The surface this nanobody covers is an exposed strand of its target, the loops at either end of that strand, and the end of a neighbouring helix. The target is a bacterial protein of the MoaD/ThiS family.

Target sequence: MRVTVELTYDMSKDLGVDSLEMEGVQTVADLIDKAKAQIGPGFEHHTRLAAIAVNGVLINYQRGMKTKLADGDIVAFVKASAGG

Starting nanobody: DVQLVESGGGLVQAGGSLRLSCAASGFTFRDYNMYWGRQAPGKGREWVSGISADSGLFAYASSVKGRFTISRDNAKNTLYLQMNNLKPEDTALYYCAKDLERTDYIPFHDDLAYWGQGTQVTVSS

The predicted pose of the binder on its target:
Amino acid sequence: MRVTVELTYDMSKDLGVDSLEMEGVQTVADLIDKAKAQIGPGFEHHTRLAAIAVNGVLINYQRGMKTKLADGDIVAFVKASAGG
Amino acid sequence: DVQLVESGGGLVQAGGSLRLSCAASGFTFRDYNMYWGRQAPGKGREWVSGISADSGLFAYASSVKGRFTISRDNAKNTLYLQMNNLKPEDTALYYCAKDLERTDYIPFHDDLAYWGQGTQVTVSS
Repeated sequence: MRVTVELTYDMSKDLGVDSLEMEGVQTVADLIDKAKAQIGPGFEHHTRLAAIAVNGVLINYQRGMKTKLADGDIVAFVKASAGG
Repeated sequence: DVQLVESGGGLVQAGGSLRLSCAASGFTFRDYNMYWGRQAPGKGREWVSGISADSGLFAYASSVKGRFTISRDNAKNTLYLQMNNLKPEDTALYYCAKDLERTDYIPFHDDLAYWGQGTQVTVSS
């Protein structure tokens, strides 16, 4: 199972890539934990500043961090002007 | 001794495809993040793609996204780069790279890594 992670402009500038591909993740929480562990503090900082959408729908309108992921899903970080 | 041996380069027409391989030895391949980089004549090294040790996270430079696919086979100690829709600007010496240390981070830059000797890719119009 493979998902695509679309990054904000600010994330892309700092990381040098505009998207990530991830496998072996079952929920948004799994995805975040793996990405933080493998990319490090620079990524973690950006995730605290962003909202998250799965296939164009914010996880707030789904199951939040427990939202399940399927093959081919697009997980997008979206620049948030208000915290969380 | 760490060895990284690239192969699969060659001359190809624009729009064509090549698959690069990197045979690794001298270290526990499955424990290390691996990378492809390239260097065109007169230019610095450019990071192309990276993949985590467990293949669970990977990424591409924007110039190759959608055209190149990185993969690895830890049972064969081999790293791959599938290159499709090749363009003349993809002409470069392509090398695989290993992190110097087992780390928690995937560097999106080519510092702090062991380099193979490379395989030449030349794309003609």

All structures and effects described here come from computation, not from experiment. Residues are numbered sequentially along each chain, with no antibody numbering scheme.

At the start, the binder's CDR2 loop lies along the strand, making backbone hydrogen bonds to target Glu21 and Glu23. Its CDR3 loop reaches the helix end around target Ile39 and also touches target Val17 and Leu20. From the framework, Trp47 rests on target Val17 and Lys65 hydrogen-bonds to target Ser19.

The first step is Tyr32Phe/Gly56Asp/Tyr105Phe. Tyr32 in CDR1 has no lasting contact, Gly56 in CDR2 bonds to the backbone of target Glu23, and Tyr105 in CDR3 lies against target Ile39, Gly40 and Pro41. The edited binder is a stronger predicted hit than the start. Asp56 keeps the backbone bond, leans on target Glu23 and Lys34, and forms a salt bridge with that lysine. Phe105 trades the old packing for a backbone bond to target Gln38, while binder Ala59 eases off target Val17. The salt bridge plausibly helps, though this step cannot separate the edits. All three are carried forward as the running best.

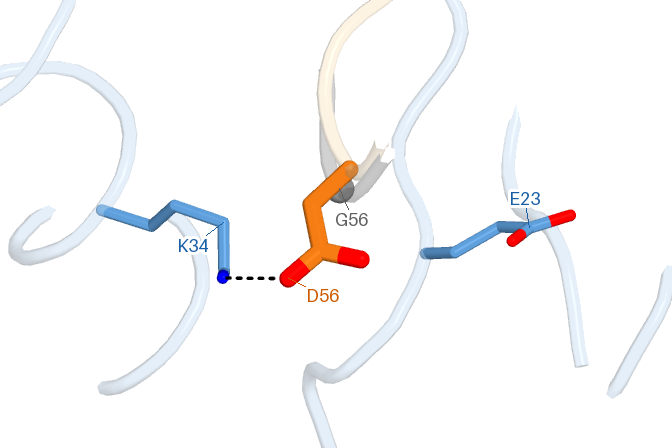
Gly56Asp beside target Glu23 and Lys34, with the old side chain in gray, the new one in orange and target residues in blue. Dashes in these pictures mark polar contacts in a single prediction; the discussion ignores those that don't recur across predictions.

Ile106Glu puts an acid at a CDR3 position with no stable hold on the target. Binding is expected to decrease relative to the running best. The glutamate finds no partner either, so the contacts do not explain the loss.

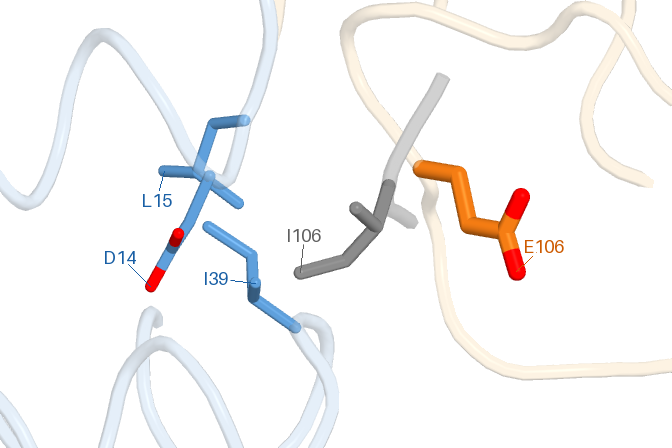
Ile106Glu, with target Asp14, Leu15 and Ile39.

Leu57Asn changes a CDR2 residue nestled among target Leu20, Met22, Gln38 and Ile39. The predicted result is a large loss in binding relative to the running best. The variant cannot be placed reliably on the target. Leucine probably fills a greasy patch between strand and helix, where an amide of similar size would give up water for little in return.

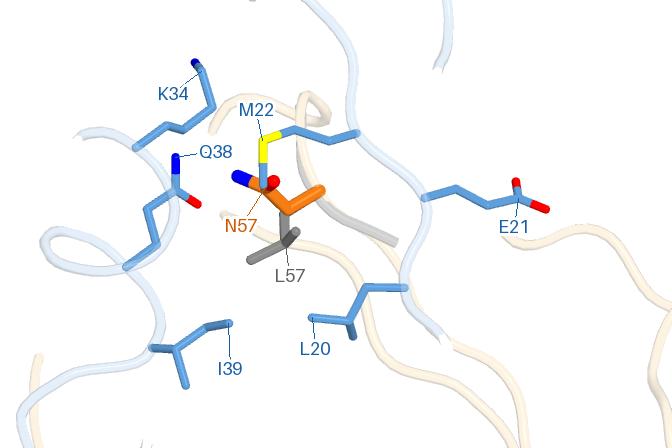
Leu57Asn laid onto the earlier design's pose, among target Leu20, Met22, Gln38 and Ile39.

Phe105Tyr restores the original tyrosine at the CDR3 position whose backbone bonds to target Gln38. The binder's modelled grip is loosened greatly, and no dependable pose emerges. Only a hydroxyl has been added, and the starting design accommodated it, so its cost may depend on the other edits now present.

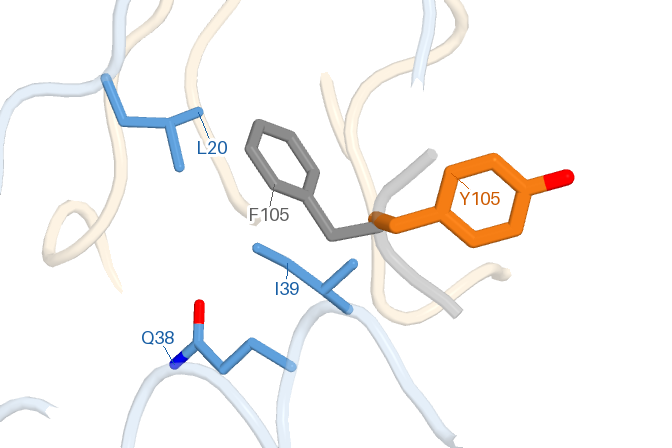
Phe105Tyr, with target Leu20, Gln38 and Ile39.

Next comes Ala59Ser/Ile106Met/Phe108Ile. Ala59 in CDR2 grazes target Val17, Ser19 and Leu20, Ile106 has no regular partner, and Phe108 in CDR3 brushes target Leu15 and Gly16. This binder is predicted to be a far weaker hit than the running best. Its position on the target is uncertain, and no single edit can be blamed. Residues with such light contacts may still matter for loop shape.

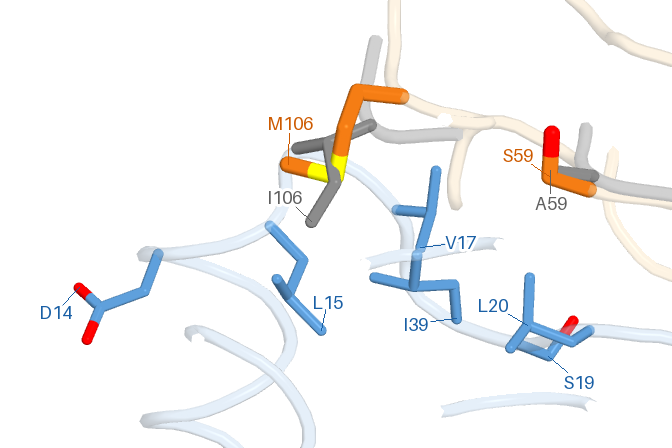
Ala59Ser and Ile106Met, with target Asp14, Leu15, Val17, Ser19, Leu20 and Ile39.

Ile106Val/Phe108Trp trims the uncontacted isoleucine and enlarges the ring that skims target Leu15 and Gly16. With these edits, binding is expected to fall below that of the running best. Neither new residue keeps a contact with the target, so the larger ring apparently buys no extra packing.

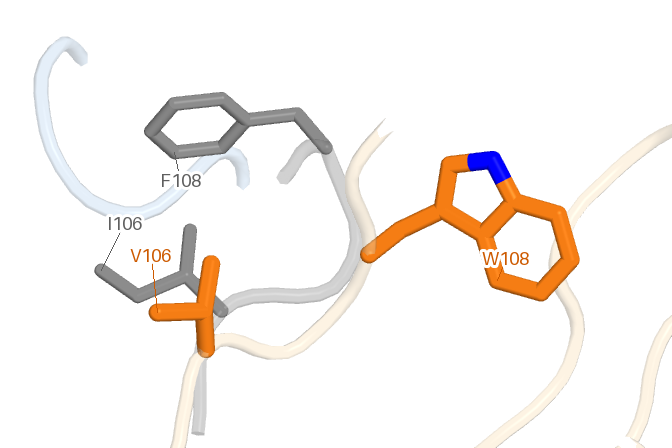
Phe108Trp and Ile106Val, with the old binder laid onto the new pose and no target residue near enough to draw.

Pro107Ser replaces a CDR3 proline that sits against target Val17. Computed binding shows a heavy loss against the running best. Ser107 holds no contact, although binder Phe108 now meets target Val17 and binder Ser62 gains a hydrogen bond to target Asp18. Those additions seem a poor substitute for a nonpolar side chain at 107.

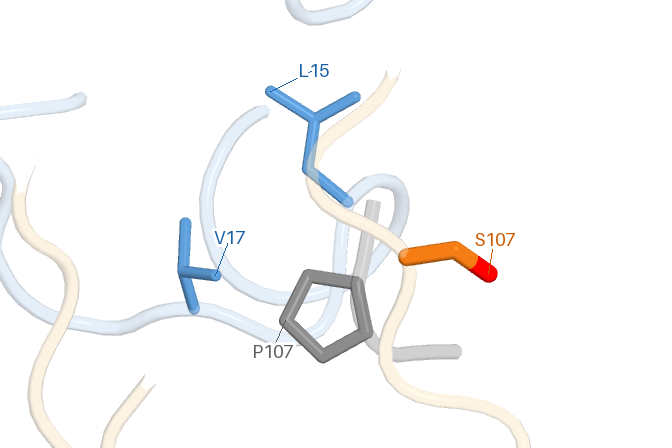
Pro107Ser, with target Leu15 and Val17.

The binder is next altered by Ser52Ile/Asp56Gly/Ile106Asp. Ser52 in CDR2 hydrogen-bonds to target Gln38, Asp56 engages target Glu23 and Lys34, and Ile106 touches nothing consistently. The predicted grip is much looser, with no trustworthy placement of the binder. Removing a hydrogen-bonding hydroxyl and a salt-bridging acid together is a likely cause, though the new charge at 106 could contribute.

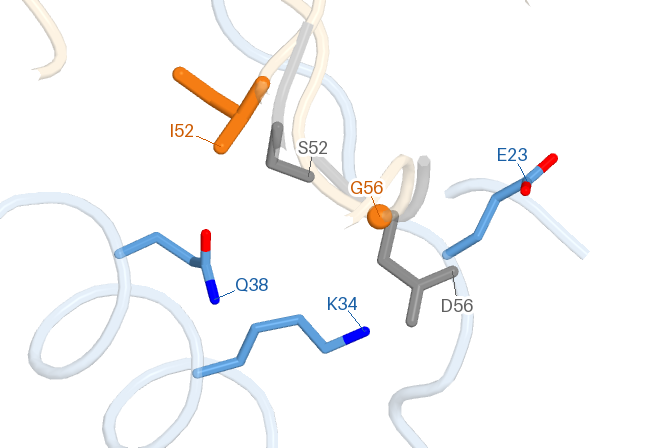
Asp56Gly and Ser52Ile, with target Glu23, Lys34 and Gln38.

Ser52His/Phe58Tyr/Phe105Tyr changes two residues bonded to target Gln38, along with Phe58 in CDR2, which lies across target Arg2, Glu21 and Glu23 and pairs with the Glu21 backbone. The variant is a far weaker computed hit than the running best. It has no convincing pose from which to read contacts. Phe105Tyr was costly alone, so little can be concluded about the other two edits.

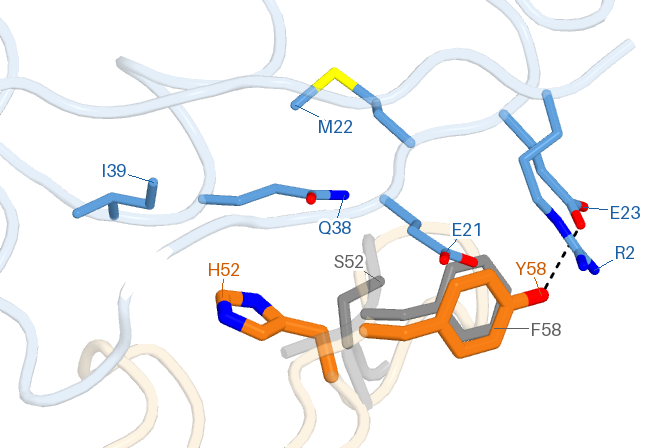
Phe58Tyr and Ser52His, with target Arg2, Glu21, Met22, Glu23, Gln38 and Ile39.

Ser52Ala/Phe108Met removes the hydroxyl at the position bonded to target Gln38 and swaps the ring near target Leu15 and Gly16 for a flexible chain. Binding is expected to drop sharply from the running best. Ala52 only grazes Gln38 and Met108 has no lasting contact, while binder Ala59 settles back onto target Val17. The missing hydrogen bond may be responsible, but the edit at 108 could share the blame.

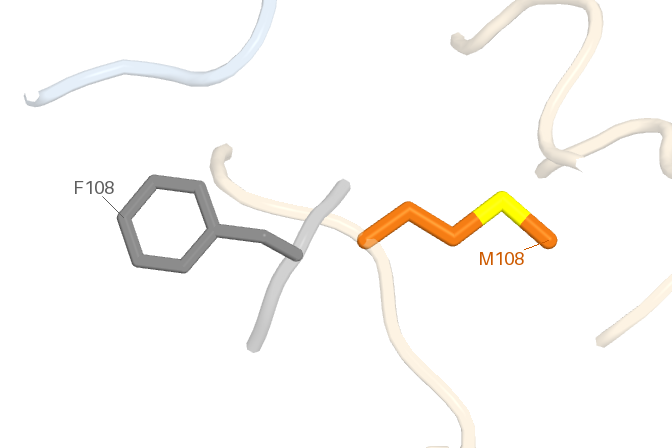
Phe108Met, with the old binder laid onto the new pose and no target residue within drawing range.

Asp104Tyr edits a CDR3 residue in faint contact with target Gln38, Ile39, Gly40 and Pro41. The result for predicted binding is a gain over the running best. Tyr104 now packs against that same stretch. A broad ring probably suits the flat glycine and proline surface better than a short acid does, especially at a helix's C-terminal end, which tends to disfavor negative charge. Tyr104 joins the running best.

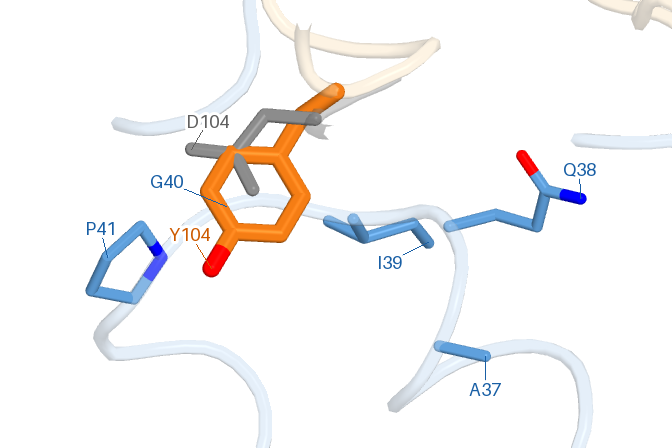
Asp104Tyr, with target Ala37, Gln38, Ile39, Gly40 and Pro41.

Asp56Asn neutralizes the residue that bonds to the backbone of target Glu23 and pairs with target Lys34. The modelled grip is loosened. Asn56 keeps the backbone bond and finds a hydrogen bond to target Gln38, but the salt bridge and packing disappear. Since the two side chains are nearly the same shape, charge looks like the useful feature.

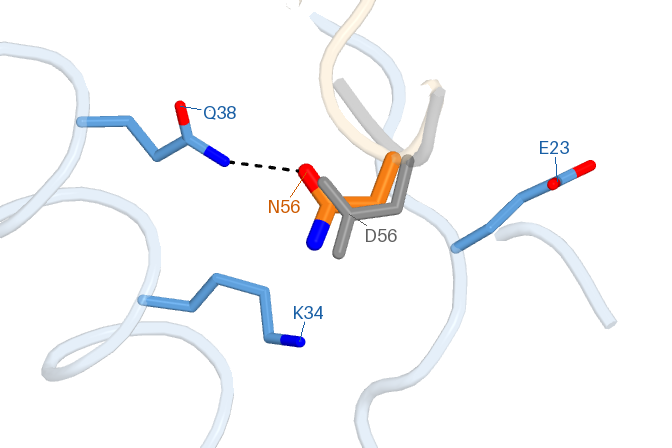
Asp56Asn, with target Glu23, Lys34 and Gln38.

Phe58Met/Tyr104Pro replaces two rings, one over target Arg2, Glu21 and Glu23 and the other over target Gln38 through Pro41. This binder is a much weaker predicted hit than the running best. Met58 preserves the contacts of phenylalanine, whereas Pro104 reaches only target Ile39. That points to the proline, which covers less of the helix end and may also distort CDR3.

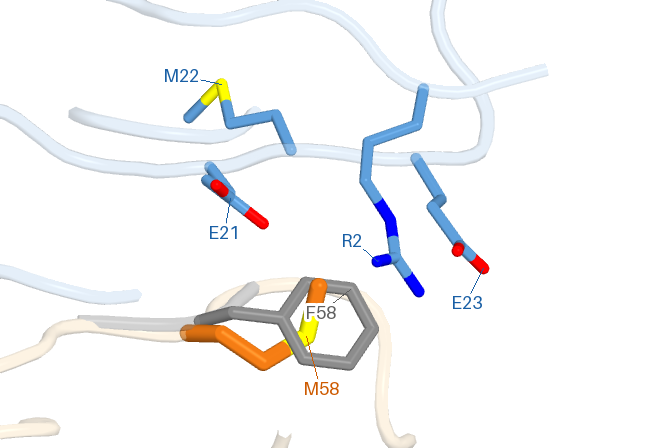
Phe58Met, with target Arg2, Glu21, Met22 and Glu23.

Asp56Gly/Tyr104Pro changes the acid paired with target Lys34 and the ring on the target's helix end. Binding is expected to decrease steeply relative to the running best. Gly56 retains just the backbone bond to target Glu23, and Pro104 again meets only target Ile39. Both losses of contact probably count.

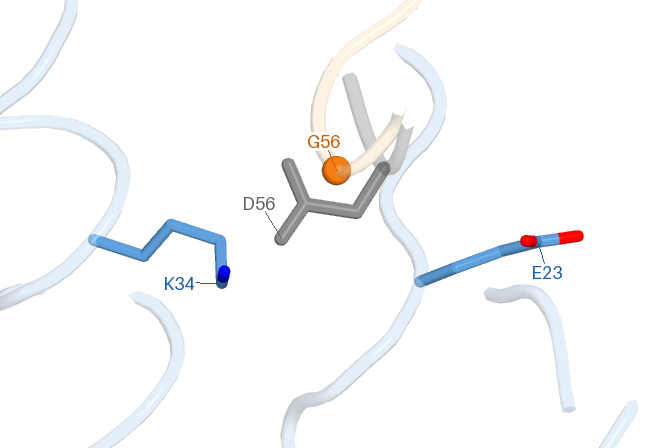
Asp56Gly, with target Glu23 and Lys34.

Ser55Gly/Phe58Met stays within CDR2, where Ser55 lightly touches target Glu23 and Phe58 spans target Arg2, Glu21 and Glu23. Computed binding shows a gain over the running best. Gly55 remains a marginal contact. Met58 keeps the backbone bond to target Glu21 and lies along Glu21, Met22 and Glu23, leaving Arg2. Glycine may ease the loop's turn, and methionine may follow the strand more closely, but neither is tested alone. Both edits are carried forward.

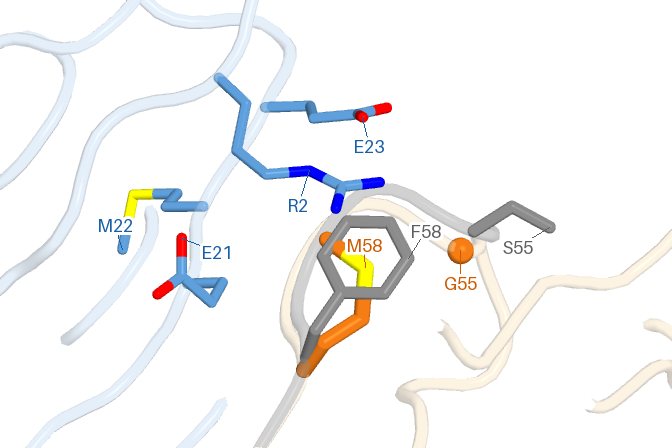
Phe58Met and Ser55Gly, with target Arg2, Glu21, Met22 and Glu23.

Pro107Phe/His109Val alters CDR3, where Pro107 now rests on target Leu15, Val17 and Leu20 and His109 has no persistent contact. The predicted grip stays about as it was. Phe107 covers the same patch and adds target Ile39, binder Phe108 gains packing on target Leu15, and Val109 stays unengaged. Elsewhere, binder Asp54 loses its salt bridge to target Lys34, Leu57 leaves target Leu20, and Tyr104 leaves target Gln38. The gains and losses may cancel, and the edits are not kept.

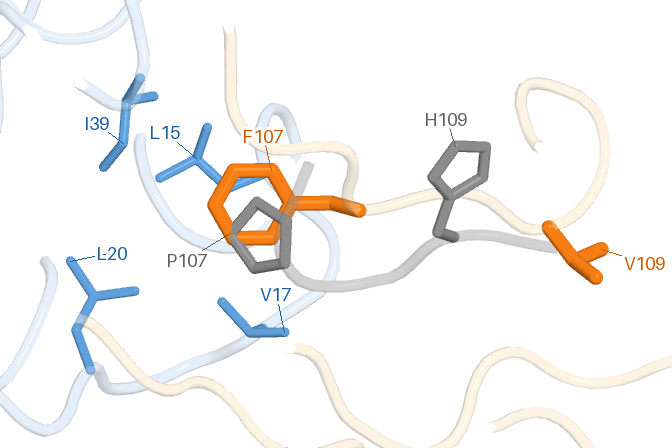
Pro107Phe and His109Val, with target Leu15, Val17, Leu20 and Ile39.

Phe108Tyr adds a hydroxyl to a residue that, in the running best, lies on target Gly16 and makes a backbone bond to target Leu15. The variant is predicted to be a comparable hit. Tyr108 stays on Gly16 but loses the bond, suggesting that this bond is not decisive. The running best is unchanged.

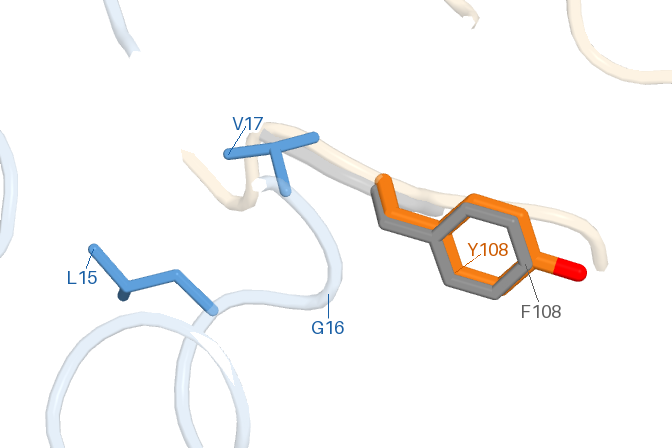
Phe108Tyr, with target Leu15, Gly16 and Val17.

The best design overall carries Tyr32Phe/Ser55Gly/Gly56Asp/Phe58Met/Asp104Tyr/Tyr105Phe. It is predicted to bind far better than the start, and its interface is modelled with confidence.

Final nanobody: DVQLVESGGGLVQAGGSLRLSCAASGFTFRDFNMYWGRQAPGKGREWVSGISADGDLMAYASSVKGRFTISRDNAKNTLYLQMNNLKPEDTALYYCAKDLERTYFIPFHDDLAYWGQGTQVTVSS

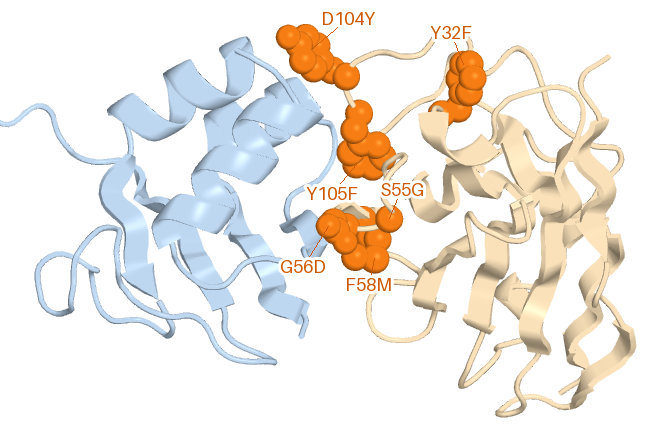
The whole final complex, with the target in pale blue, the binder in pale orange and the side chains that differ from the start as orange spheres.

For this target, the predictions favor a CDR2 that pairs its backbone with target Glu21 and Glu23 through binder positions 58 and 56. Between them, Leu57 supplies a hydrophobic side chain for the patch between strand and helix. Position 56 does best as an acid, joining binder Asp54 at target Lys34, and Met58 is favored in combination with Gly55. In CDR3, the predictions favor tyrosine at 104 over the helix end, phenylalanine at 105, a nonpolar residue such as proline or phenylalanine at 107 against target Leu15, Val17 and Leu20, and phenylalanine or tyrosine at 108. Framework residues complete the interface, with Trp47 on target Val17, Tyr60 on target Glu21, and Lys65 at target Asp18 and Ser19.

The predictions argue against small polar residues at binder positions 57 and 107, a neutral residue at 56, tyrosine at 105 in the edited binder, and glutamate at 106. Proline at 104, replacements for Ser52, and isoleucine, methionine or tryptophan at 108 also fare poorly, although each appears only alongside other edits.